A binder to this site has to satisfy two kinds of chemistry at once. Acidic side chains, which are costly to bury without a polar partner, lie next to nonpolar patches and exposed backbone. The target was a nucleotidyltransferase domain protein from Pyrobaculum, and the binder was a nanobody (VHH), numbered sequentially along its chain. All structures and outcomes described here came from computation, and none was measured in the laboratory.

Target sequence: MECREVVPGVLKLMECLKGRLGNFSALLTGSWARGESRGALSDVDVLIFAKPDPKAELCCWGLPYECDLIFVEPEKTRRLLEAGFIALLEGLWHGIWICRDEAASAVESAWRSFLAEHEVVRKGDYWVIRKRGRQPYNLAPG

Starting design: QVQLVESGGGLVQAGGSLRLSCAASGSLRFVIKMGWYRQAPGKQRELVAAILRYDYIIYADSVKGRFTLSRDNAKNTVYLQMNSLKPEDTAVYYCNVKKALRYWGQGTQVTVSS

This is the structural model for those sequences.
Amino acid sequence: MECREVVPGVLKLMECLKGRLGNFSALLTGSWARGESRGALSDVDVLIFAKPDPKAELCCWGLPYECDLIFVEPEKTRRLLEAGFIALLEGLWHGIWICRDEAASAVESAWRSFLAEHEVVRKGDYWVIRKRGRQPYNLAPG
Amino acid sequence: QVQLVESGGGLVQAGGSLRLSCAASGSLRFVIKMGWYRQAPGKQRELVAAILRYDYIIYADSVKGRFTLSRDNAKNTVYLQMNSLKPEDTAVYYCNVKKALRYWGQGTQVTVSS
Repeated sequence: MECREVVPGVLKLMECLKGRLGNFSALLTGSWARGESRGALSDVDVLIFAKPDPKAELCCWGLPYECDLIFVEPEKTRRLLEAGFIALLEGLWHGIWICRDEAASAVESAWRSFLAEHEVVRKGDYWVIRKRGRQPYNLAPG
Repeated sequence: QVQLVESGGGLVQAGGSLRLSCAASGSLRFVIKMGWYRQAPGKQRELVAAILRYDYIIYADSVKGRFTLSRDNAKNTVYLQMNSLKPEDTAVYYCNVKKALRYWGQGTQVTVSS
């Protein structure tokens, strides 16, 4: 598992998560990934590609900022994108990998496949998505 | 977009109870975390209780056993039942919903007198 310090202190979070989850892939999302962060007052949002562990939220406690963990089982990536899971869409569009294990390649492949089958446009505060040959639908930024 | 309307705050004596309500409008599909934070004067805002994805509920250690978080999905409403209140529970309580963005209510004051 390969990790990078993309946000100050995020490797402490990753070390805590590794103790609970073993290896995993983690994607920074939200305002930090969009370059819109206001420093320590901004949330650190992390997509974790692993089986859900709700007690992993305890790893966010004691950090100098709010952190939110968003679990996605890697094999469900495509289905969740098609279902309109906006946090996953935002993460794959803007996100920065913090840690990579073997799931990251599968997730990126699912993302590329989704983009091949859908037209995706961000319009300010919402997304316009159209599966090719279907009517478009909108997703607000959540 | 999500809008949050809070109610139920007020002044109460130590040992008393309050029930906070937060009505959400808009879609709660794919909510990551929904619950309550609080901020006392001069202190950092802290998580009080939240419902996570998969219906797991977490509580801050300082409120565990005294506060109960619940949700009425039909009404899109989250409740915080606060029992055995202490003066250190005095704070502004904020309802919060996290999807891709984080949405906050305007806050409701809870004051616990000794």

Each round edited the best design so far and was compared with it. All edits were in the binder.

## Round 1: Y103->L

Y103->L, in CDR3, was predicted to strengthen binding and was carried forward. Tyrosine had touched target G142 and hydrogen-bonded to its backbone, whereas leucine kept only the touch. Binder K99 now made a hydrogen bond to that backbone and reached target I86, while binder I32 met target F85. The smaller side chain may have let neighbouring residues settle closer.

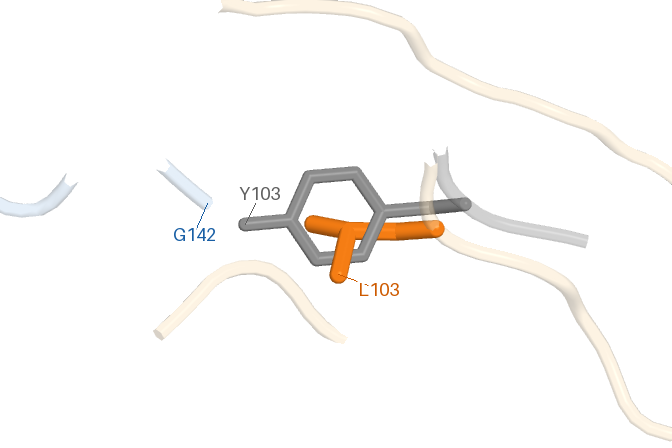
Y103->L beside target G142, with the old side chain in gray, the new one in orange and target residues in blue. Throughout, dashed lines are the polar contacts of just the one model drawn; the discussion ignores those that don't recur across predictions.

## Round 2: Y54->M

The CDR2 edit Y54->M was predicted to be neutral and was not kept. Methionine rested against target P52 as tyrosine had, although binder R53 lost contact with target F85. A flexible nonpolar chain apparently covered the proline about as well as an aromatic ring.

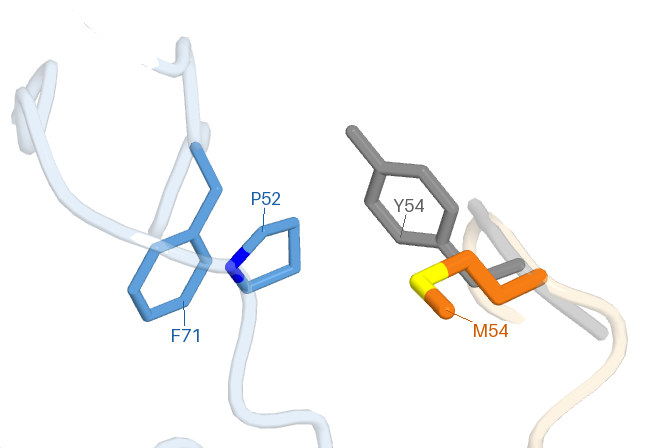
Y54->M with target P52 and F71.

## Round 3: Y56->E

Y56->E, also in CDR2, left predicted binding about the same and was set aside. Tyrosine had lain against target P54 and K55. Glutamate retained only P54 and formed no salt bridge with the lysine. Binder Y54 gained a hydrogen bond to the backbone of target F71, which may have offset the loss.

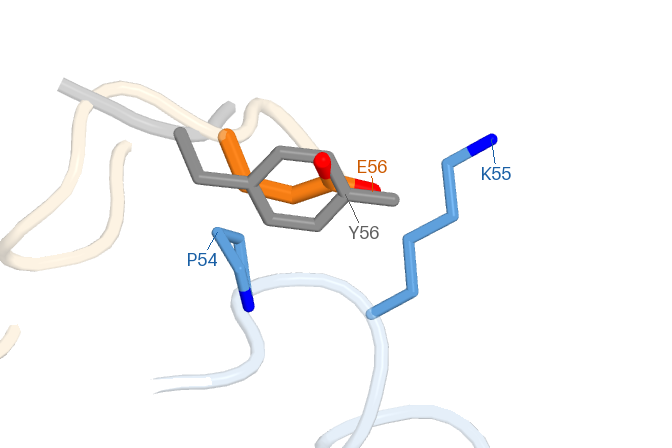
Y56->E with target P54 and K55.

## Round 4: K99->I

For K99->I in CDR3, the predicted effect was strongly negative, and the edit was rejected. Lysine had contacted target I86 and G142 and hydrogen-bonded to the G142 backbone. Isoleucine only grazed these residues, A87 and P141, and binder A100 lost contact with target E90. A shorter, branched side chain probably could not match the reach and polar tip of lysine.

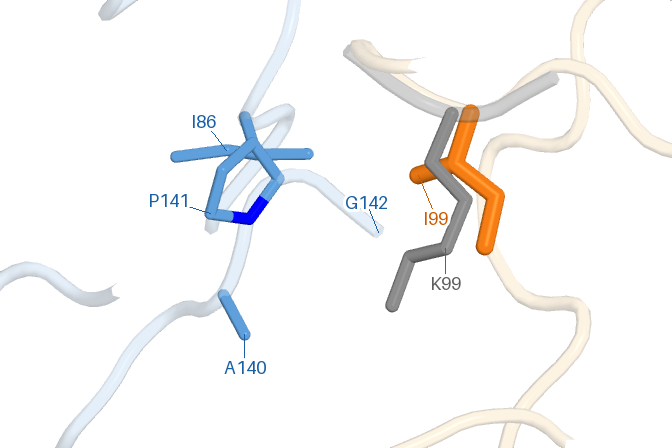
K99->I with target I86, A140, P141 and G142.

## Round 5: L101->Y

L101->Y, in CDR3, made no appreciable difference to predicted binding, so leucine stayed. The ring gave up contact with target G142, met R34 and hydrogen-bonded to R122. Both residues touched target P141 and made a backbone-to-backbone hydrogen bond with it, suggesting that the main chain mattered more here than the added side-chain contacts.

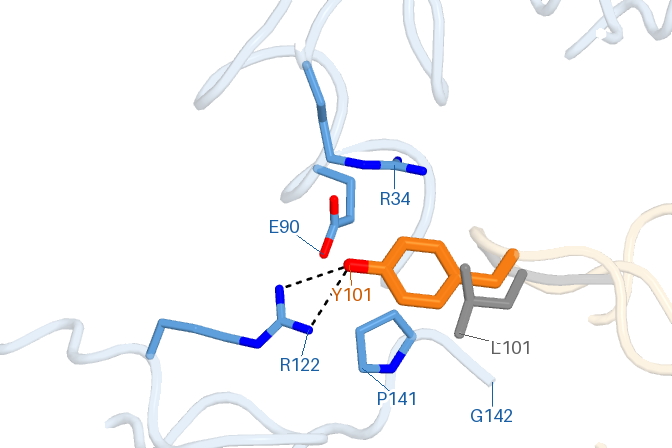
L101->Y with target R34, E90, R122, P141 and G142.

## Round 6: Y54->I/R102->Y

The design carrying Y54->I/R102->Y was predicted to bind far worse and was discarded. In CDR2, isoleucine kept target P52 and added P54. In CDR3, arginine's salt bridges with target D43 and D68 gave way to a contact with D43 and a hydrogen bond to D68. Binder R53 gained a hydrogen bond to the backbone of target F71, but binder R29 lost its bond to target A83, and framework Y37 parted from target E66. Removing a positive charge beside the aspartates was the likelier cause, though neither edit was tested alone.

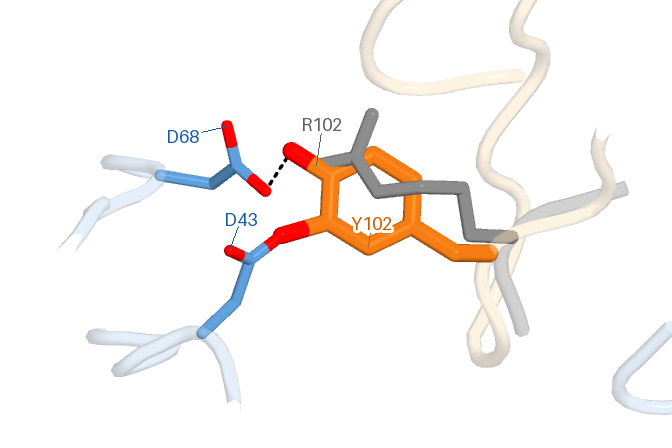
R102->Y with target D43 and D68.

## Round 7: F30->Y/K99->T

F30->Y/K99->T was predicted to be highly deleterious and was dropped. The model could not place this binder reliably, so no new contacts could be assigned. Previously, F30 in CDR1 had lain against target L80, A83, G84 and F85, a nonpolar patch that might accommodate a hydroxyl poorly. Threonine, like isoleucine in round 4, put a short, branched residue where lysine had reached target I86 and G142. Either edit, or both, could have been responsible.

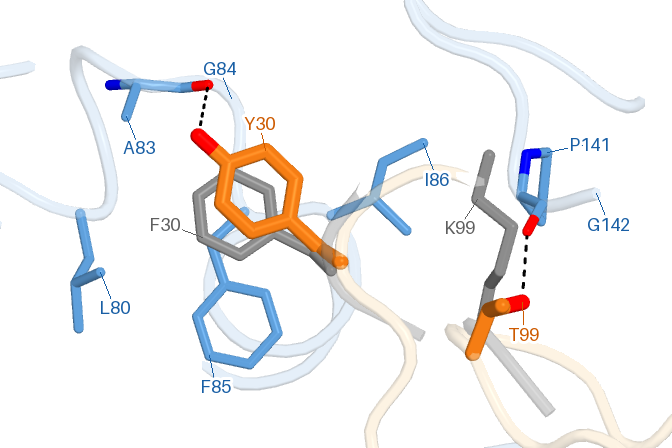
F30->Y/K99->T with target L80, A83, G84, F85, I86, P141 and G142.

## Round 8: I58->L/L103->Q

With I58->L/L103->Q, the predicted effect was positive, and both edits entered the best design so far. Isoleucine in CDR2 had made no consistent contact, whereas leucine reached target E57 and W61. Glutamine touched target G142 as leucine had, and binder K99 lost its hydrogen bond there, so that bond seemed dispensable. Added surface against the tryptophan was a plausible source of the gain, but the two contributions were not separated.

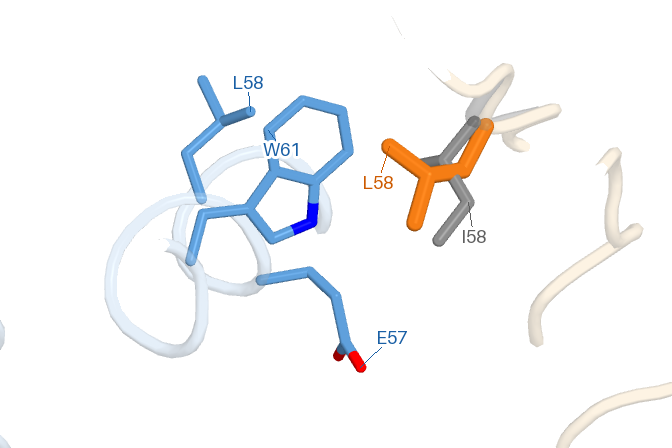
I58->L with target E57, L58 and W61.

## Round 9: R53->Q

R53->Q, in CDR2, was predicted to be beneficial and was retained. Arginine had leaned against target F85. Glutamine instead met I70 and F71 and hydrogen-bonded to the F71 backbone, while framework V2 gained a main-chain hydrogen bond with target G142. A compact, neutral amide appeared well suited to a strand offering both nonpolar side chains and an available backbone group.

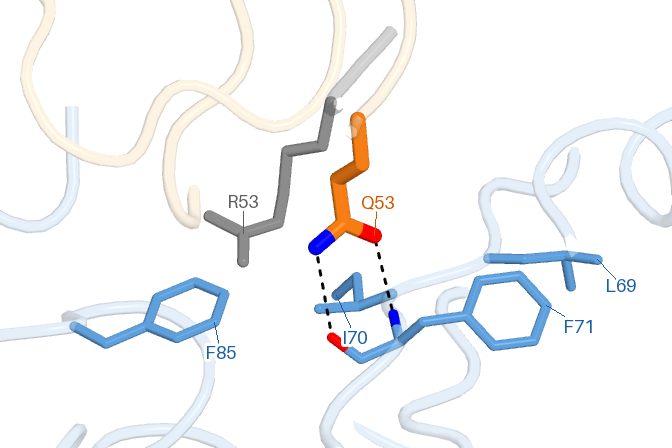
R53->Q with target L69, I70, F71 and F85.

## Round 10: Q53->K/L101->R

Q53->K/L101->R was predicted to weaken binding sharply and was not adopted. Lysine lost glutamine's contacts with target I70 and F71 and only brushed P54. Arginine kept the backbone bond to target P141 and formed a salt bridge with E90, but brought its charge close to target R34 and R122. Binder A100 gained target A87, while binder V2 lost its bond to G142, K33 its salt bridge to E57, and L52 its contact with P54. Charge repulsion and the lost hold on the strand may both have contributed.

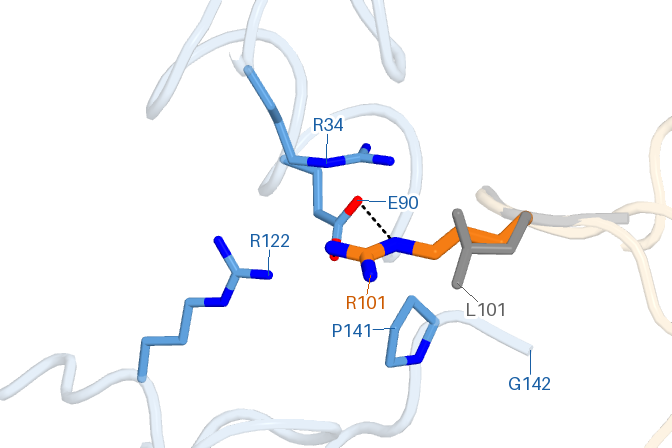
L101->R with target R34, E90, R122, P141 and G142.

## Round 11: R102->K

The predicted effect of R102->K was negligible, and arginine remained. Arginine had formed salt bridges with target D43, E66 and D68, of which lysine kept D43 and E66. Binder Y37 also let go of target E66, and binder V2 lost its bond to G142. Together with round 6, this suggested that positive charge mattered more here than the exact pattern of bridges.

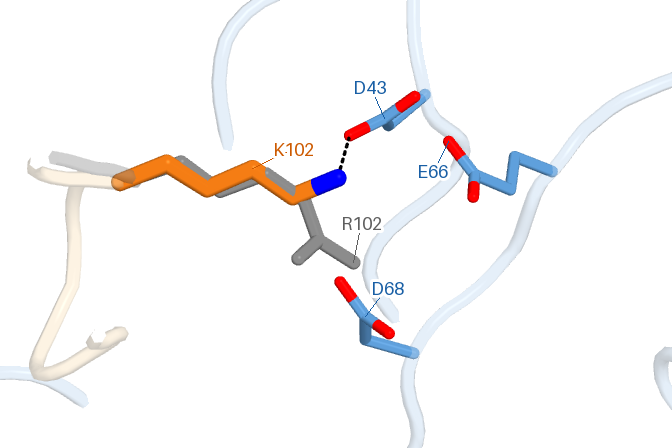
R102->K with target D43, E66 and D68.

## Round 12: L101->A

L101->A was predicted to be neutral and was not carried forward. Alanine preserved both the contact and the main-chain hydrogen bond with target P141. Binder A100 gained target A87, and binder Y37 sat less closely against target E66. Since alanine and tyrosine could each replace leucine, side-chain size seemed to count for little at this position.

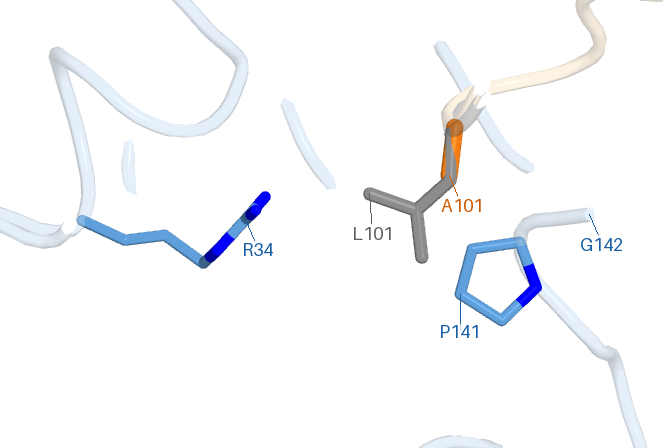
L101->A with target R34, P141 and G142.

## Round 13: L58->M

With L58->M, the design was predicted to bind about as well, and leucine was kept. Both side chains lay against E57, L58 and W61 of the target. This helical patch and its neighbouring tryptophan evidently accepted either of two similarly sized nonpolar residues.

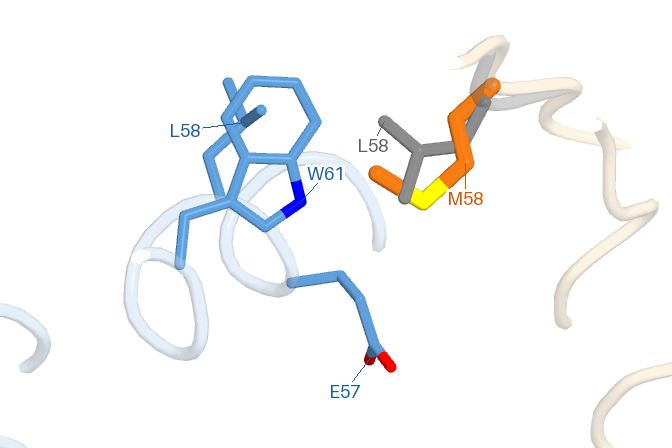
Binder edit L58->M with target E57, L58 and W61.

## Round 14: Y56->T

Y56->T was predicted to weaken binding and was rejected. Tyrosine had covered target P54 and K55, whereas threonine scarcely reached P54. Binder L52 also lost target P54, binder Q53 lost I70, and binder V2 lost its bond to G142. Glutamate had kept P54 without penalty in an earlier design, so the position probably needed enough length to reach the proline, rather than a ring as such.

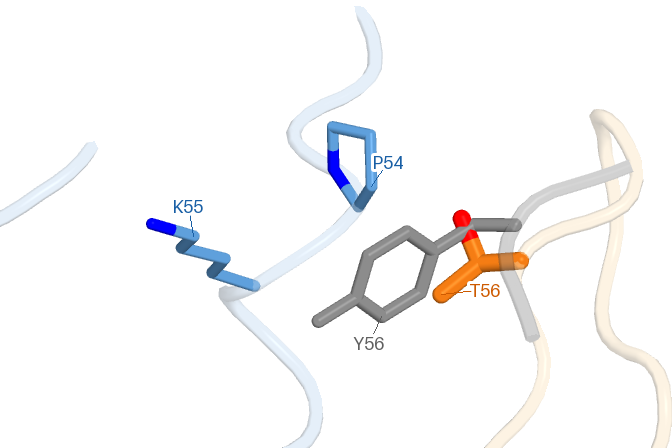
Y56->T with target P54 and K55.

## Round 15: Y54->F/Y59->D

The CDR2 pair Y54->F/Y59->D was predicted to leave binding essentially unchanged and was not kept. Phenylalanine matched tyrosine's contacts with target P52 and P54, suggesting that the hydroxyl was unnecessary. Position 59 stayed at the fringe of target W61 with either residue. Binder V2 again lost its bond to target G142, with no evident cost.

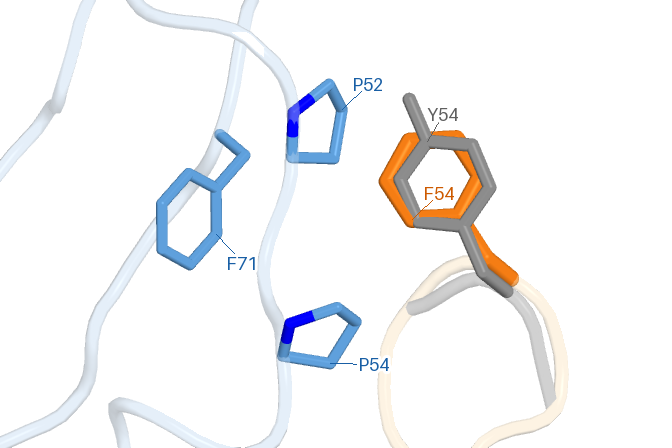
Y54->F with target P52, P54 and F71.

## Round 16: L58->I/A100->S

L58->I/A100->S was predicted to be neutral, leaving the best design so far in place. Isoleucine kept target W61 but lost the target's E57 and L58. In CDR3, serine preserved alanine's contact and backbone bond with target P141, added I86 and A87, and turned a simple contact with E90 into a hydrogen bond. These gains may have balanced a loss at position 58, or both edits may have mattered little.

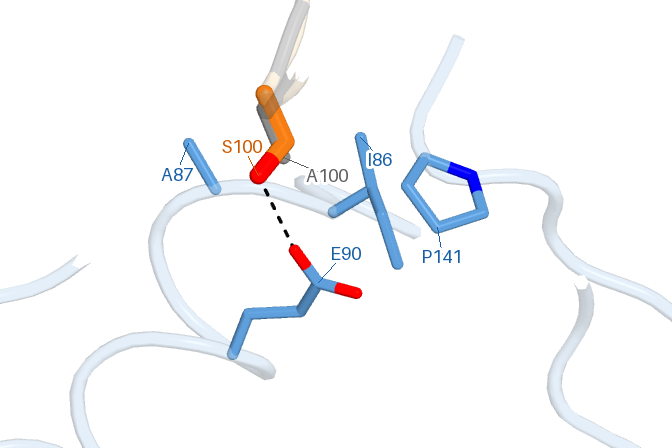
A100->S with target I86, A87, E90 and P141.

## The resulting design

The best design overall came from round 9 and differed from the start by R53->Q/I58->L/Y103->Q. It was predicted to bind far better than the starting design, and its interface was modelled with confidence.

Final design: QVQLVESGGGLVQAGGSLRLSCAASGSLRFVIKMGWYRQAPGKQRELVAAILQYDYILYADSVKGRFTLSRDNAKNTVYLQMNSLKPEDTAVYYCNVKKALRQWGQGTQVTVSS

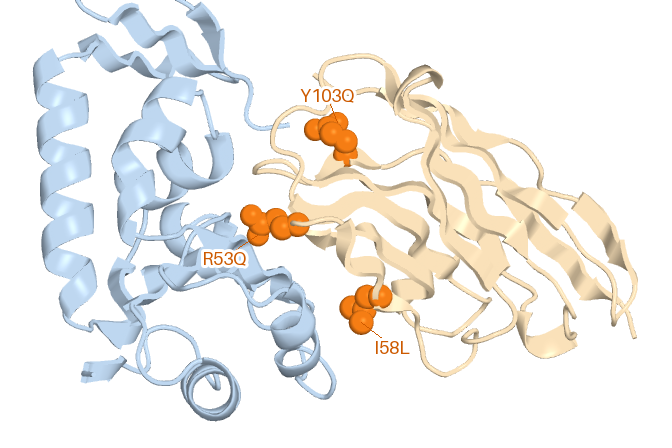
The whole final complex, with the target in pale blue, the binder in pale orange and the side chains that differ from the start as orange spheres.

## What the predictions favored

The predictions favored positive charge facing the target's acidic cluster. Binder K33 paired with target E57, E66 and D68, binder K98 with D45 and D68, and binder R102 with D43, E66 and D68. Only position 102 was varied, and lysine served about as well as arginine. Lysine was also favored at 99, reaching target I86 and G142.

Around these charges, the models favored close nonpolar contact: binder F30 against target L80 and A83 to F85, leucine or methionine at 58 against W61, tyrosine or another sizeable nonpolar residue at 54 against P52, and a side chain at 56 long enough to cover P54. Glutamine was preferred at 53, where it bonded to the backbone of target F71. Binder positions 100 and 101 held target P141 through their main chain, and 101 accepted small or large uncharged residues. At 103, leucine was preferred to tyrosine, and glutamine also appeared suitable.

The clearest edits to avoid were isoleucine at 99 and threonine at 56, both short and branched. Evidence from paired edits also argued, less firmly, against removing the charge at 102, placing arginine at 101 near target R34 and R122, or introducing lysine at 53, tyrosine at 30 or threonine at 99.